Substitutions in an antibody Fv against a Streptomyces DUF5133 domain-containing protein

Target sequence: MLTPDPRYLRSLLARYADLRIAQCHGERGLEQRLEDVTYTLCVATGTTRVEDALAKADALLAAPADTASGTGPAPGGAELVA

Starting Fv, numbered sequentially along each chain: VH: QVQLQESGPGLVKPSETLSLTCTVSGGSVSSSSFDWGWIRQPPGKGLEWIGSIYSSGSTYYNPSLKSRVTISVDTSKNQFSLKMNSMTAADTAVYYCARSPRISLGPSVLIITGPFSYWGQGTLVTVSS VL: QSALTQPPSVSGAPGQRVAISCTGSSANVEDITSVHWYQQLPRTAPKLLIYGNDLRKSGVPDRFSGSQSGTSASLVITGLQPEDEADYFCQSFGWNTDATVFGTGTKVTVL

In silico complex, binder last:
């Protein structure tokens, strides 16, 4: 499997995050869009489950640079419940 | 409804330290679902993000301001605060506090913050002798 | 001054369509991957309109819409109304600076 372009991978993660935020705000009708981005993330990372896709993307963006991932406002893995 | 209110001095002398507090009501600064931010806007100009804090005490700062900014949280008073050292005339601005949603995307470093969906009314800080 | 670039002003007559662009100023397309839009009426705090490129906040009229394509994002107002006269700011994450970045702002004038 080819290594995905970091810019493309970041755009997929940003879309996933935005849809999760909308879901936390109580918006309905997001299921198909979440499924679509989830599928695309899995294809891009060579995985079959979103949890694995996110972990793989996190690892890919974290190496080799200091600031390769996310919006980074909080280090160290506080998790949000959607 | 969550509400945010800035408080602090409206006038600061050059080279002195600005101290502002944002009081949160209708919600909790301890929430794991949100980050708490400071944004400023010089009169007639655009918005500049200063930094944000999460309830754990973890902070993120605008790299251009990082050396002179400290943001802290006081969970017992349901407040978060901004301290900015070495103020100059260029720091004259309306200062806003705001809240953004926080999403953890993975077990390590990949955390995304969303848009600032709730803002305080803003407080003008003038830096003048 | 690593702001996202917006036109300083746009104008239109009532009922018309206006569009506001938002582009990465550092030639880095990652800066445009999740764009939020705010309306600021005079002497008030910004108000969120659109987030995540195209997601409309509850209560925002559907004449406001957002999109992202290539190196830029766009806010479109159709059916322009007098109350839409305001400043509009985009916001995204600056991947090179690992920081939240706002656009330069656009004044919308209703003629």
């Amino acid at each position: 499997m080819l290594t995905p372009d970091p810019r493309y991978l970041r755009s997929l993660l940003a879309r996933y995050a935005d849809l999760r935020i909308a879901q936390c705000h109580g918006e309905r009708g997001l299921e198909q869009r979440l499924e679509d981005v989830t599928y695309t993330l899995c294809v891009a990372t060579g995985t079959t489950r979103v949890e694995d896709a996110l972990a793989k993307a996190d690892a890919l963006l974290a190496a080799p640079a200091d600031t390769a991932s996310g919006t980074g406002p909080a280090p160290g893995g506080a998790e949000l419940v959607a | 409804q969550v509400q945010l209110q800035e408080s602090g001095p409206g006038l600061v002398k050059p080279s002195e330290t600005l101290s502002l507090t944002c009081t949160v009501s209708g919600g909790s600064v301890s929430s794991s679902s949100f980050d708490w931010g400071w944004i400023r806007q010089p009169p007639g100009k655009g918005l500049e993000w200063i930094g944000s804090i999460y309830s754990s005490g973890s902070t993120y700062y605008n790299p251009s301001l990082k050396s002179r900014v400290t943001i802290s949280v006081d969970t017992s008073k349901n407040q978060f605060s901004l301290k900015m050292n070495s103020m100059t005339a260029a720091d004259t601005a309306v200062y806003y506090c705001a809240r953004s949603p926080r999403i953890s995307l993975g077990p390590s470093v990949l955390i995304i913050t969303g848009p600032f969906s709730y803002w305080g009314q803003g407080t003008l800080v003038t830096v003048s002798s | 001054q690593s702001a996202l670039t917006q036109p300083p002003s746009v104008s239109g007559a009532p009922g018309q369509r206006v569009a506001i662009s938002c582009t990465g100023s550092s030639a880095n397309v990652e800066d445009i991957t999740s764009v939020h839009w705010y309306q600021q009426l005079p002497r008030t705090a910004p108000k969120l309109l659109i987030y995540g490129n195209d997601l409309r906040k509850s209560g925002v009229p559907d004449r406001f819409s957002g999109s992202q394509s290539g190196t830029s994002a766009s806010l479109v107002i159709t059916g322009l109304q007098p109350e839409d006269e305001a400043d509009y700011f985009c916001q995204s994450f600056g991947w090179n600076t690992d920081a939240t970045v706002f656009g330069t702002g656009t004044k919308v004038t209703v003629l």

Every structure described here, and every gain, loss or tie, was computed rather than measured.

1. Heavy-chain Tyr54Phe scored level with the starting design, which remained the incumbent. Neither ring made steady contact with the target from this CDR-H2 position, suggesting that the hydroxyl contributed little.

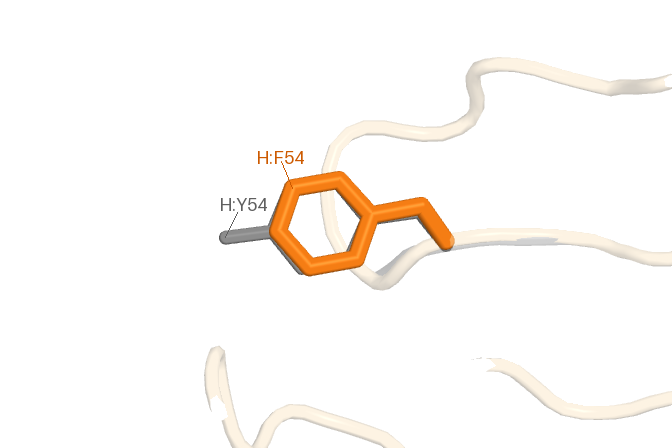
Heavy-chain Tyr54Phe, with the old binder overlaid on the new pose and no target residue near enough to draw; close-ups show old side chains in gray, new ones in orange and target residues in blue. These views use one predicted model apiece and draw its polar contacts as dashes; the description keeps to bonds found in a majority of the models.

2. Light-chain Asp54Gly scored below the incumbent. The CDR-L2 aspartate had formed a salt bridge with target Arg15, which glycine could not replace. The pose shifted, and light-chain Gly52 also lost its backbone hydrogen bond to that arginine. New heavy-chain packing elsewhere apparently did not compensate.

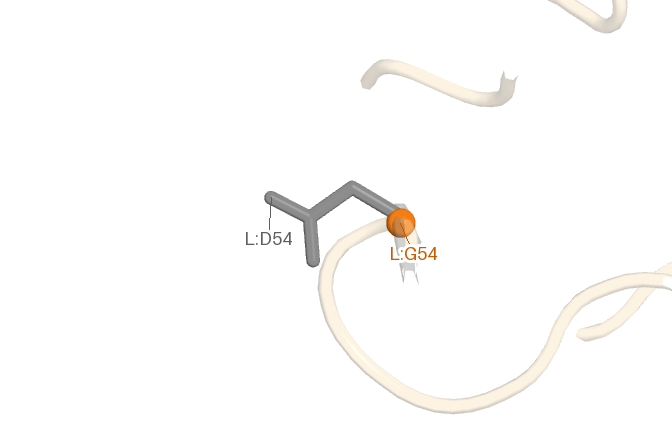
Light-chain Asp54Gly, with the old binder overlaid on the new pose and no target residue within drawing range.

3. Heavy-chain Ser108Arg scored on a par with the incumbent. In CDR-H3, the serine had hydrogen-bonded to target Asp58. Arginine bonded to it through the backbone and packed against target Ala62, but formed no salt bridge, perhaps explaining why the charge brought no benefit.

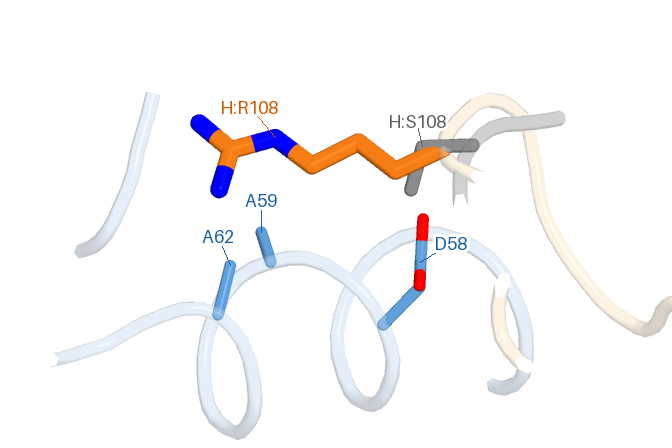
Heavy-chain Ser108Arg beside target Asp58, Ala59 and Ala62.

4. The heavy-chain pair Ser104Asn/Pro115Ile scored about the same as the incumbent. Both lay in CDR-H3, where position 104 had no stable contact before or after. Proline at 115 had grazed target Ile21, and isoleucine only brushed Ile21 and Asp18, so both sites stayed peripheral.

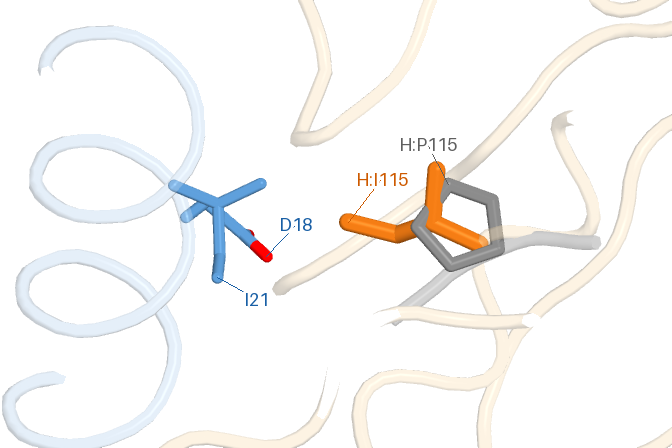
Heavy-chain Pro115Ile with target Asp18 and Ile21.

5. Light-chain Ile32Leu tied with the incumbent. Neither isomer engaged the target steadily from CDR-L1, and a small rearrangement of packing elsewhere made no evident difference.

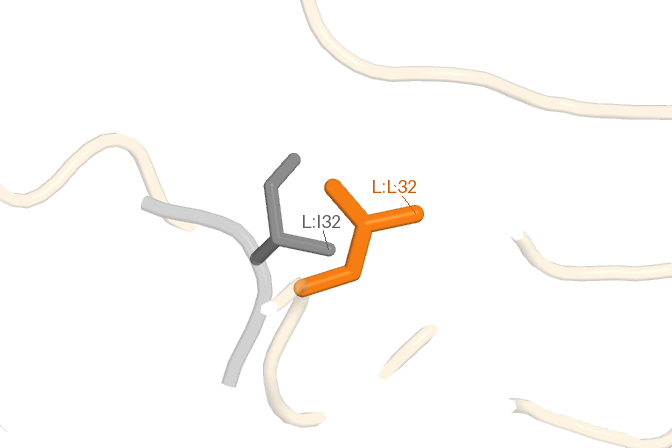
Light-chain Ile32Leu, with no target residue close enough to show.

6. Light-chain Phe93Trp also scored level with the incumbent. The CDR-L3 phenylalanine had rested against target Gly70 and Thr71, whereas the larger tryptophan found no lasting partner. That packing therefore seemed dispensable.

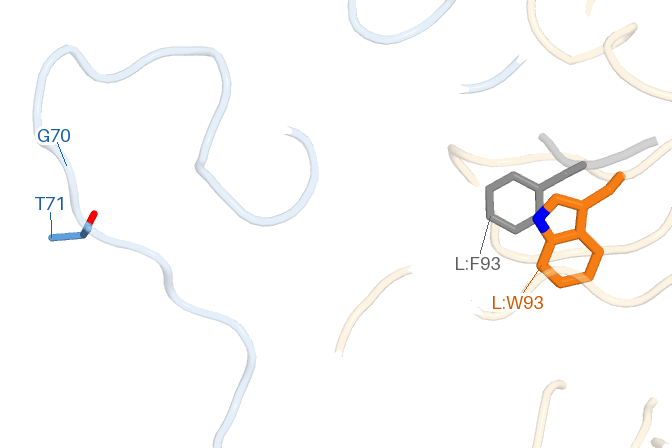
Light-chain Phe93Trp near target Gly70 and Thr71.

7. The variant combining heavy-chain Leu110Gly with light-chain Gly52Glu scored below the incumbent. Removing the CDR-H3 leucine abolished its hydrophobic contact with target Leu13. In CDR-L2, glutamate gave up glycine's backbone hydrogen bond to target Arg15 and lay against Arg15, Asp18 and Leu19, close to the like charge of Asp18. The salt bridge from light-chain Asp54 disappeared too. Lost packing, crowding and repulsion were all plausible causes, but could not be separated.

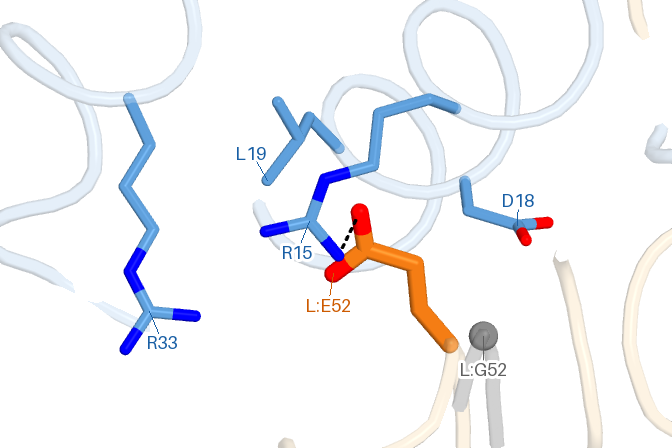
Light-chain Gly52Glu among target Arg15, Asp18, Leu19 and Arg33.

8. Light-chain Trp95Met/Asp98His scored above the incumbent and replaced it. In CDR-L3, tryptophan had contacted target Arg10 and Ser69; methionine kept Arg10 and reached Leu13 and Ala14, a nonpolar helical patch that may suit a flexible side chain. Aspartate had only skimmed target Gly72, and histidine had no steady contact. As the pose shifted, heavy-chain Pro107, Val109 and Leu110 gained packing on target Asp58, Ala62 and Ala57, respectively. Neither substitution was tested alone, so the credit belonged to the pair.

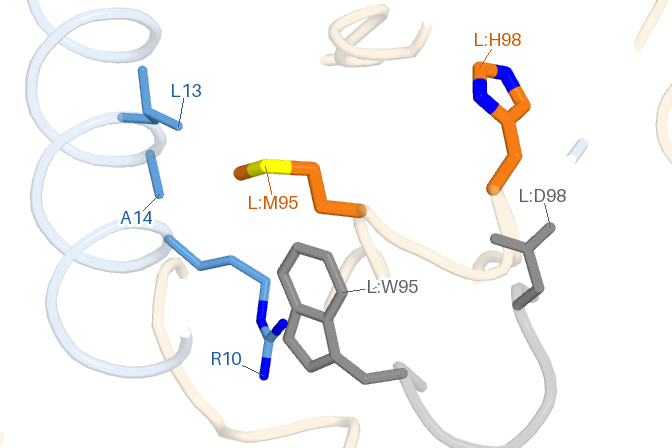
Light-chain Trp95Met/Asp98His with target Arg10, Leu13 and Ala14, the old binder overlaid on the new pose.

9. Light-chain Ser58Asp scored level with the new incumbent. Both residues made only glancing contact with target Glu27 from CDR-L2, probably too little for the added negative charge to matter.

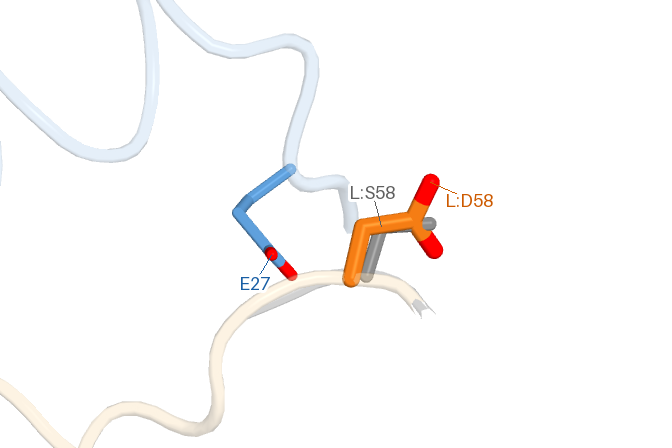
Light-chain Ser58Asp near target Glu27.

10. Heavy-chain Pro101Tyr scored above the incumbent and was carried forward alongside light-chain Trp95Met/Asp98His. The CDR-H3 proline had packed on target Ile21 alone, while tyrosine extended across Ile21, Cys24 and His25. Its broad ring probably covered this stretch of helix more fully. Heavy-chain Ser117 also gained a hydrogen bond to target His25, and light-chain Glu30 a salt bridge to target Arg10.

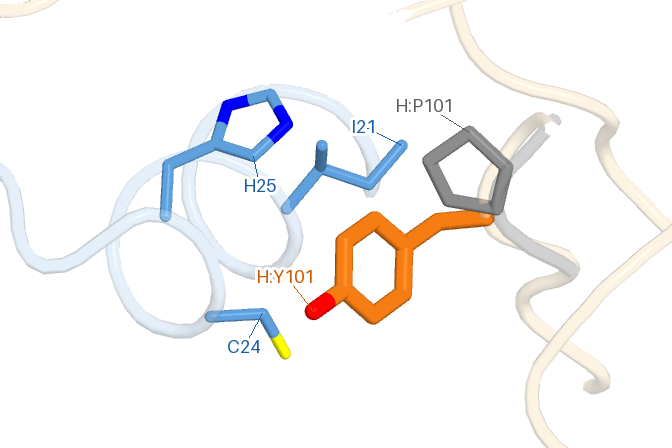
Heavy-chain Pro101Tyr with target Ile21, Cys24 and His25.

11. Light-chain Tyr51Arg scored about even with the incumbent, which was retained. This framework tyrosine had packed on target Ala22 and His25 and hydrogen-bonded to His25 and Glu27. Arginine preserved the packing and traded those bonds for a salt bridge to Glu27. Some CDR-H3 packing was lost, possibly offsetting any benefit of the charge pair.

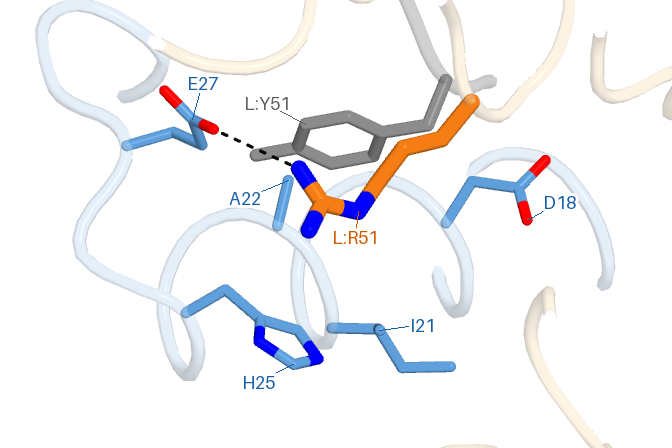
Light-chain Tyr51Arg with target Asp18, Ile21, Ala22, His25 and Glu27.

12. Heavy-chain Ser108Arg, tested now on the updated incumbent, again scored level. Serine and arginine both hydrogen-bonded to target Asp58 through the backbone, an interaction available to either residue. Arginine's extra packing on target Asp58, Ala59 and Ala62 yielded no net gain.

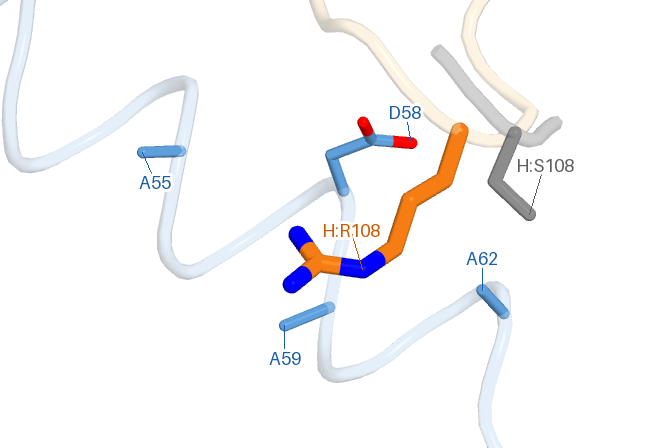
Heavy-chain Ser108Arg with target Ala55, Asp58, Ala59 and Ala62, the old binder overlaid on the new pose.

13. A repeat of light-chain Ile32Leu matched the incumbent. As before, neither side chain had a steady partner on the target.

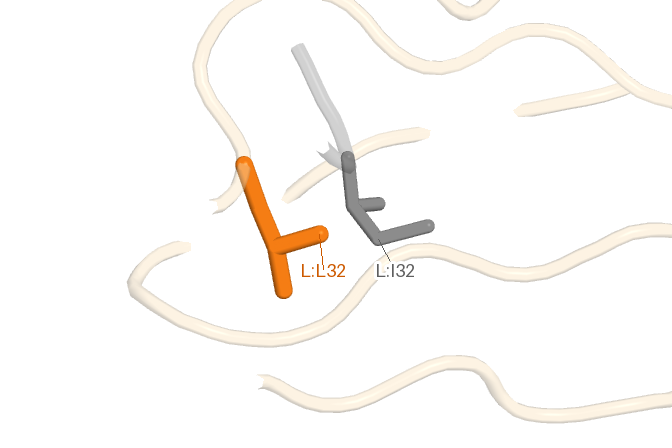
Light-chain Ile32Leu, with no target residue in drawing range.

14. Light-chain Gly52Leu scored far below the incumbent. Leucine lost the backbone hydrogen bond to target Arg15 and instead pressed against Asp18, Ile21 and Ala22. The pose moved, and heavy-chain Tyr101, Ile103 and Leu105 lost their packing on target Ile21, Ala17 and Leu13, respectively. Together with the earlier glutamate variant, this suggested that the helix left little room for a bulky side chain here, whether charged or nonpolar.

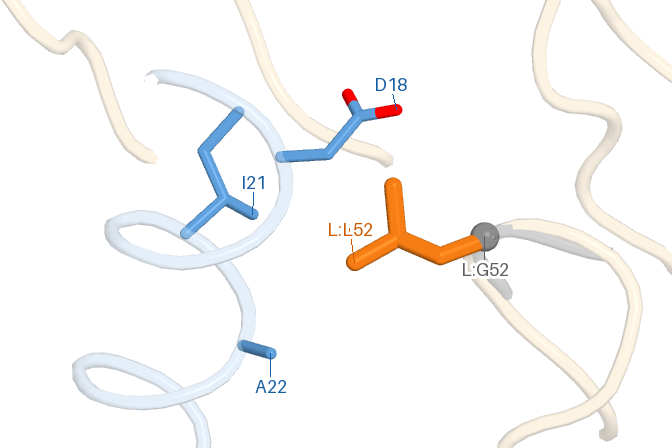
Light-chain Gly52Leu with target Asp18, Ile21 and Ala22, the old binder overlaid on the new pose.

15. Heavy-chain Gly106Ser, combined with light-chain Ser34Lys, scored far below the incumbent. The CDR-H3 glycine had scarcely met target Asp58, whereas serine packed against it and formed a hydrogen bond. In CDR-L1, lysine replaced serine's hydrogen bond to target Asp18 with a salt bridge and contacted Ala14. However, heavy-chain Ser108 and Leu110 lost their backbone bonds to target Asp58, although Ser108 bonded to it in another way, and light-chain Met95 left target Ala14. These disturbances may have outweighed the new polar contacts, but neither substitution could be singled out.

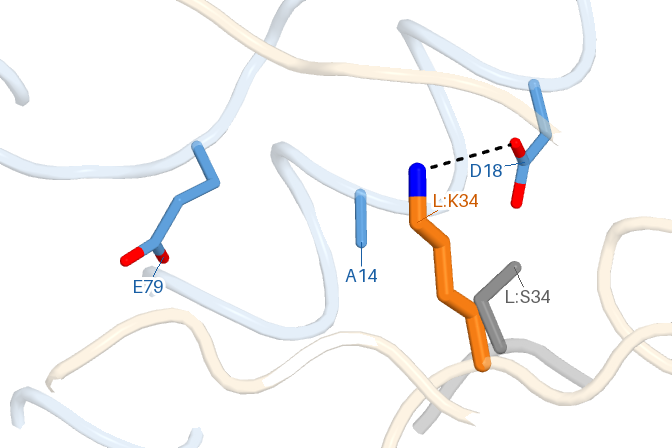
Light-chain Ser34Lys with target Ala14, Asp18 and Glu79.

16. Heavy-chain Ile103Val scored level with the incumbent and was not adopted. Both branched side chains packed on target Ala17 and Ile21 from CDR-H3, so isoleucine's extra carbon appeared unnecessary.

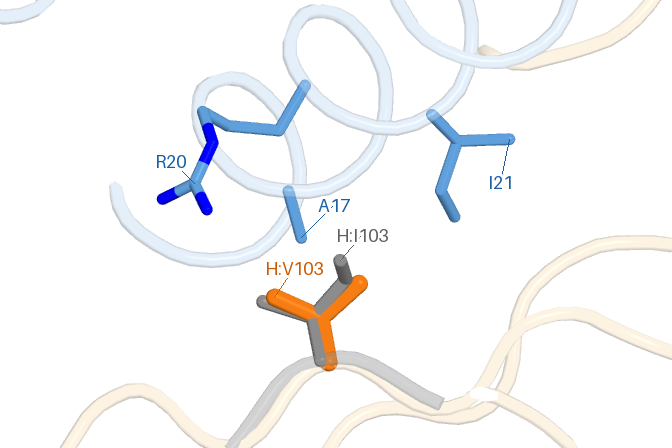
Heavy-chain Ile103Val with target Ala17, Arg20 and Ile21.

The best design carried heavy-chain Pro101Tyr and light-chain Trp95Met/Asp98His. It scored far above the starting design, and its interface was predicted with moderate confidence.

Final sequence: VH: QVQLQESGPGLVKPSETLSLTCTVSGGSVSSSSFDWGWIRQPPGKGLEWIGSIYSSGSTYYNPSLKSRVTISVDTSKNQFSLKMNSMTAADTAVYYCARSYRISLGPSVLIITGPFSYWGQGTLVTVSS VL: QSALTQPPSVSGAPGQRVAISCTGSSANVEDITSVHWYQQLPRTAPKLLIYGNDLRKSGVPDRFSGSQSGTSASLVITGLQPEDEADYFCQSFGMNTHATVFGTGTKVTVL

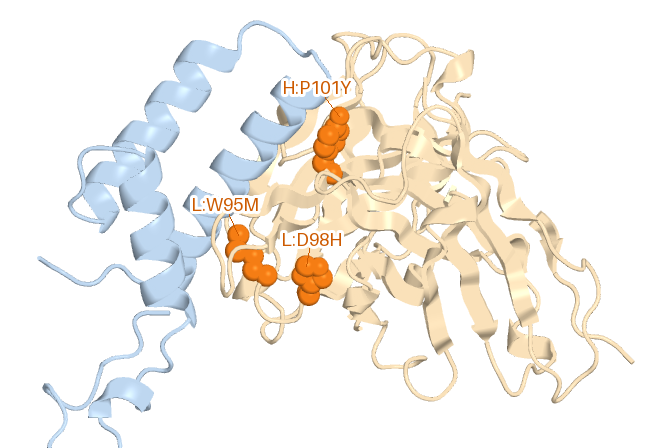
The final complex, with the target in pale blue, the binder in pale orange and side chains that differ from the start as orange spheres.

Overall, the predictions favored nonpolar coverage of the target helix running through Leu13, Ala14, Ala17 and Ile21. An aromatic ring at heavy-chain 101 extended that coverage to target Cys24 and His25, and either isoleucine or valine served at heavy-chain 103. Heavy-chain Leu105, Leu110 and Ile112 gathered around target Leu13, as did light-chain Met95, which was favored only as a pair with His98. The heavy-chain backbone at 108 to 110 held target Asp58.

Among polar contacts, the predictions favored an acidic residue at light-chain 54 facing target Arg15, with glycine at light-chain 52. Light-chain Ser34 and Glu30 paired with target Asp18 and Arg10, respectively, though neither was varied alone. The changes to avoid were removing the Arg15 salt bridge, adding bulk at light-chain 52, and combining heavy-chain Gly106Ser with light-chain Ser34Lys. Extra contacts offered no predicted advantage when they came at the expense of the existing CDR-H3 packing and backbone bonds.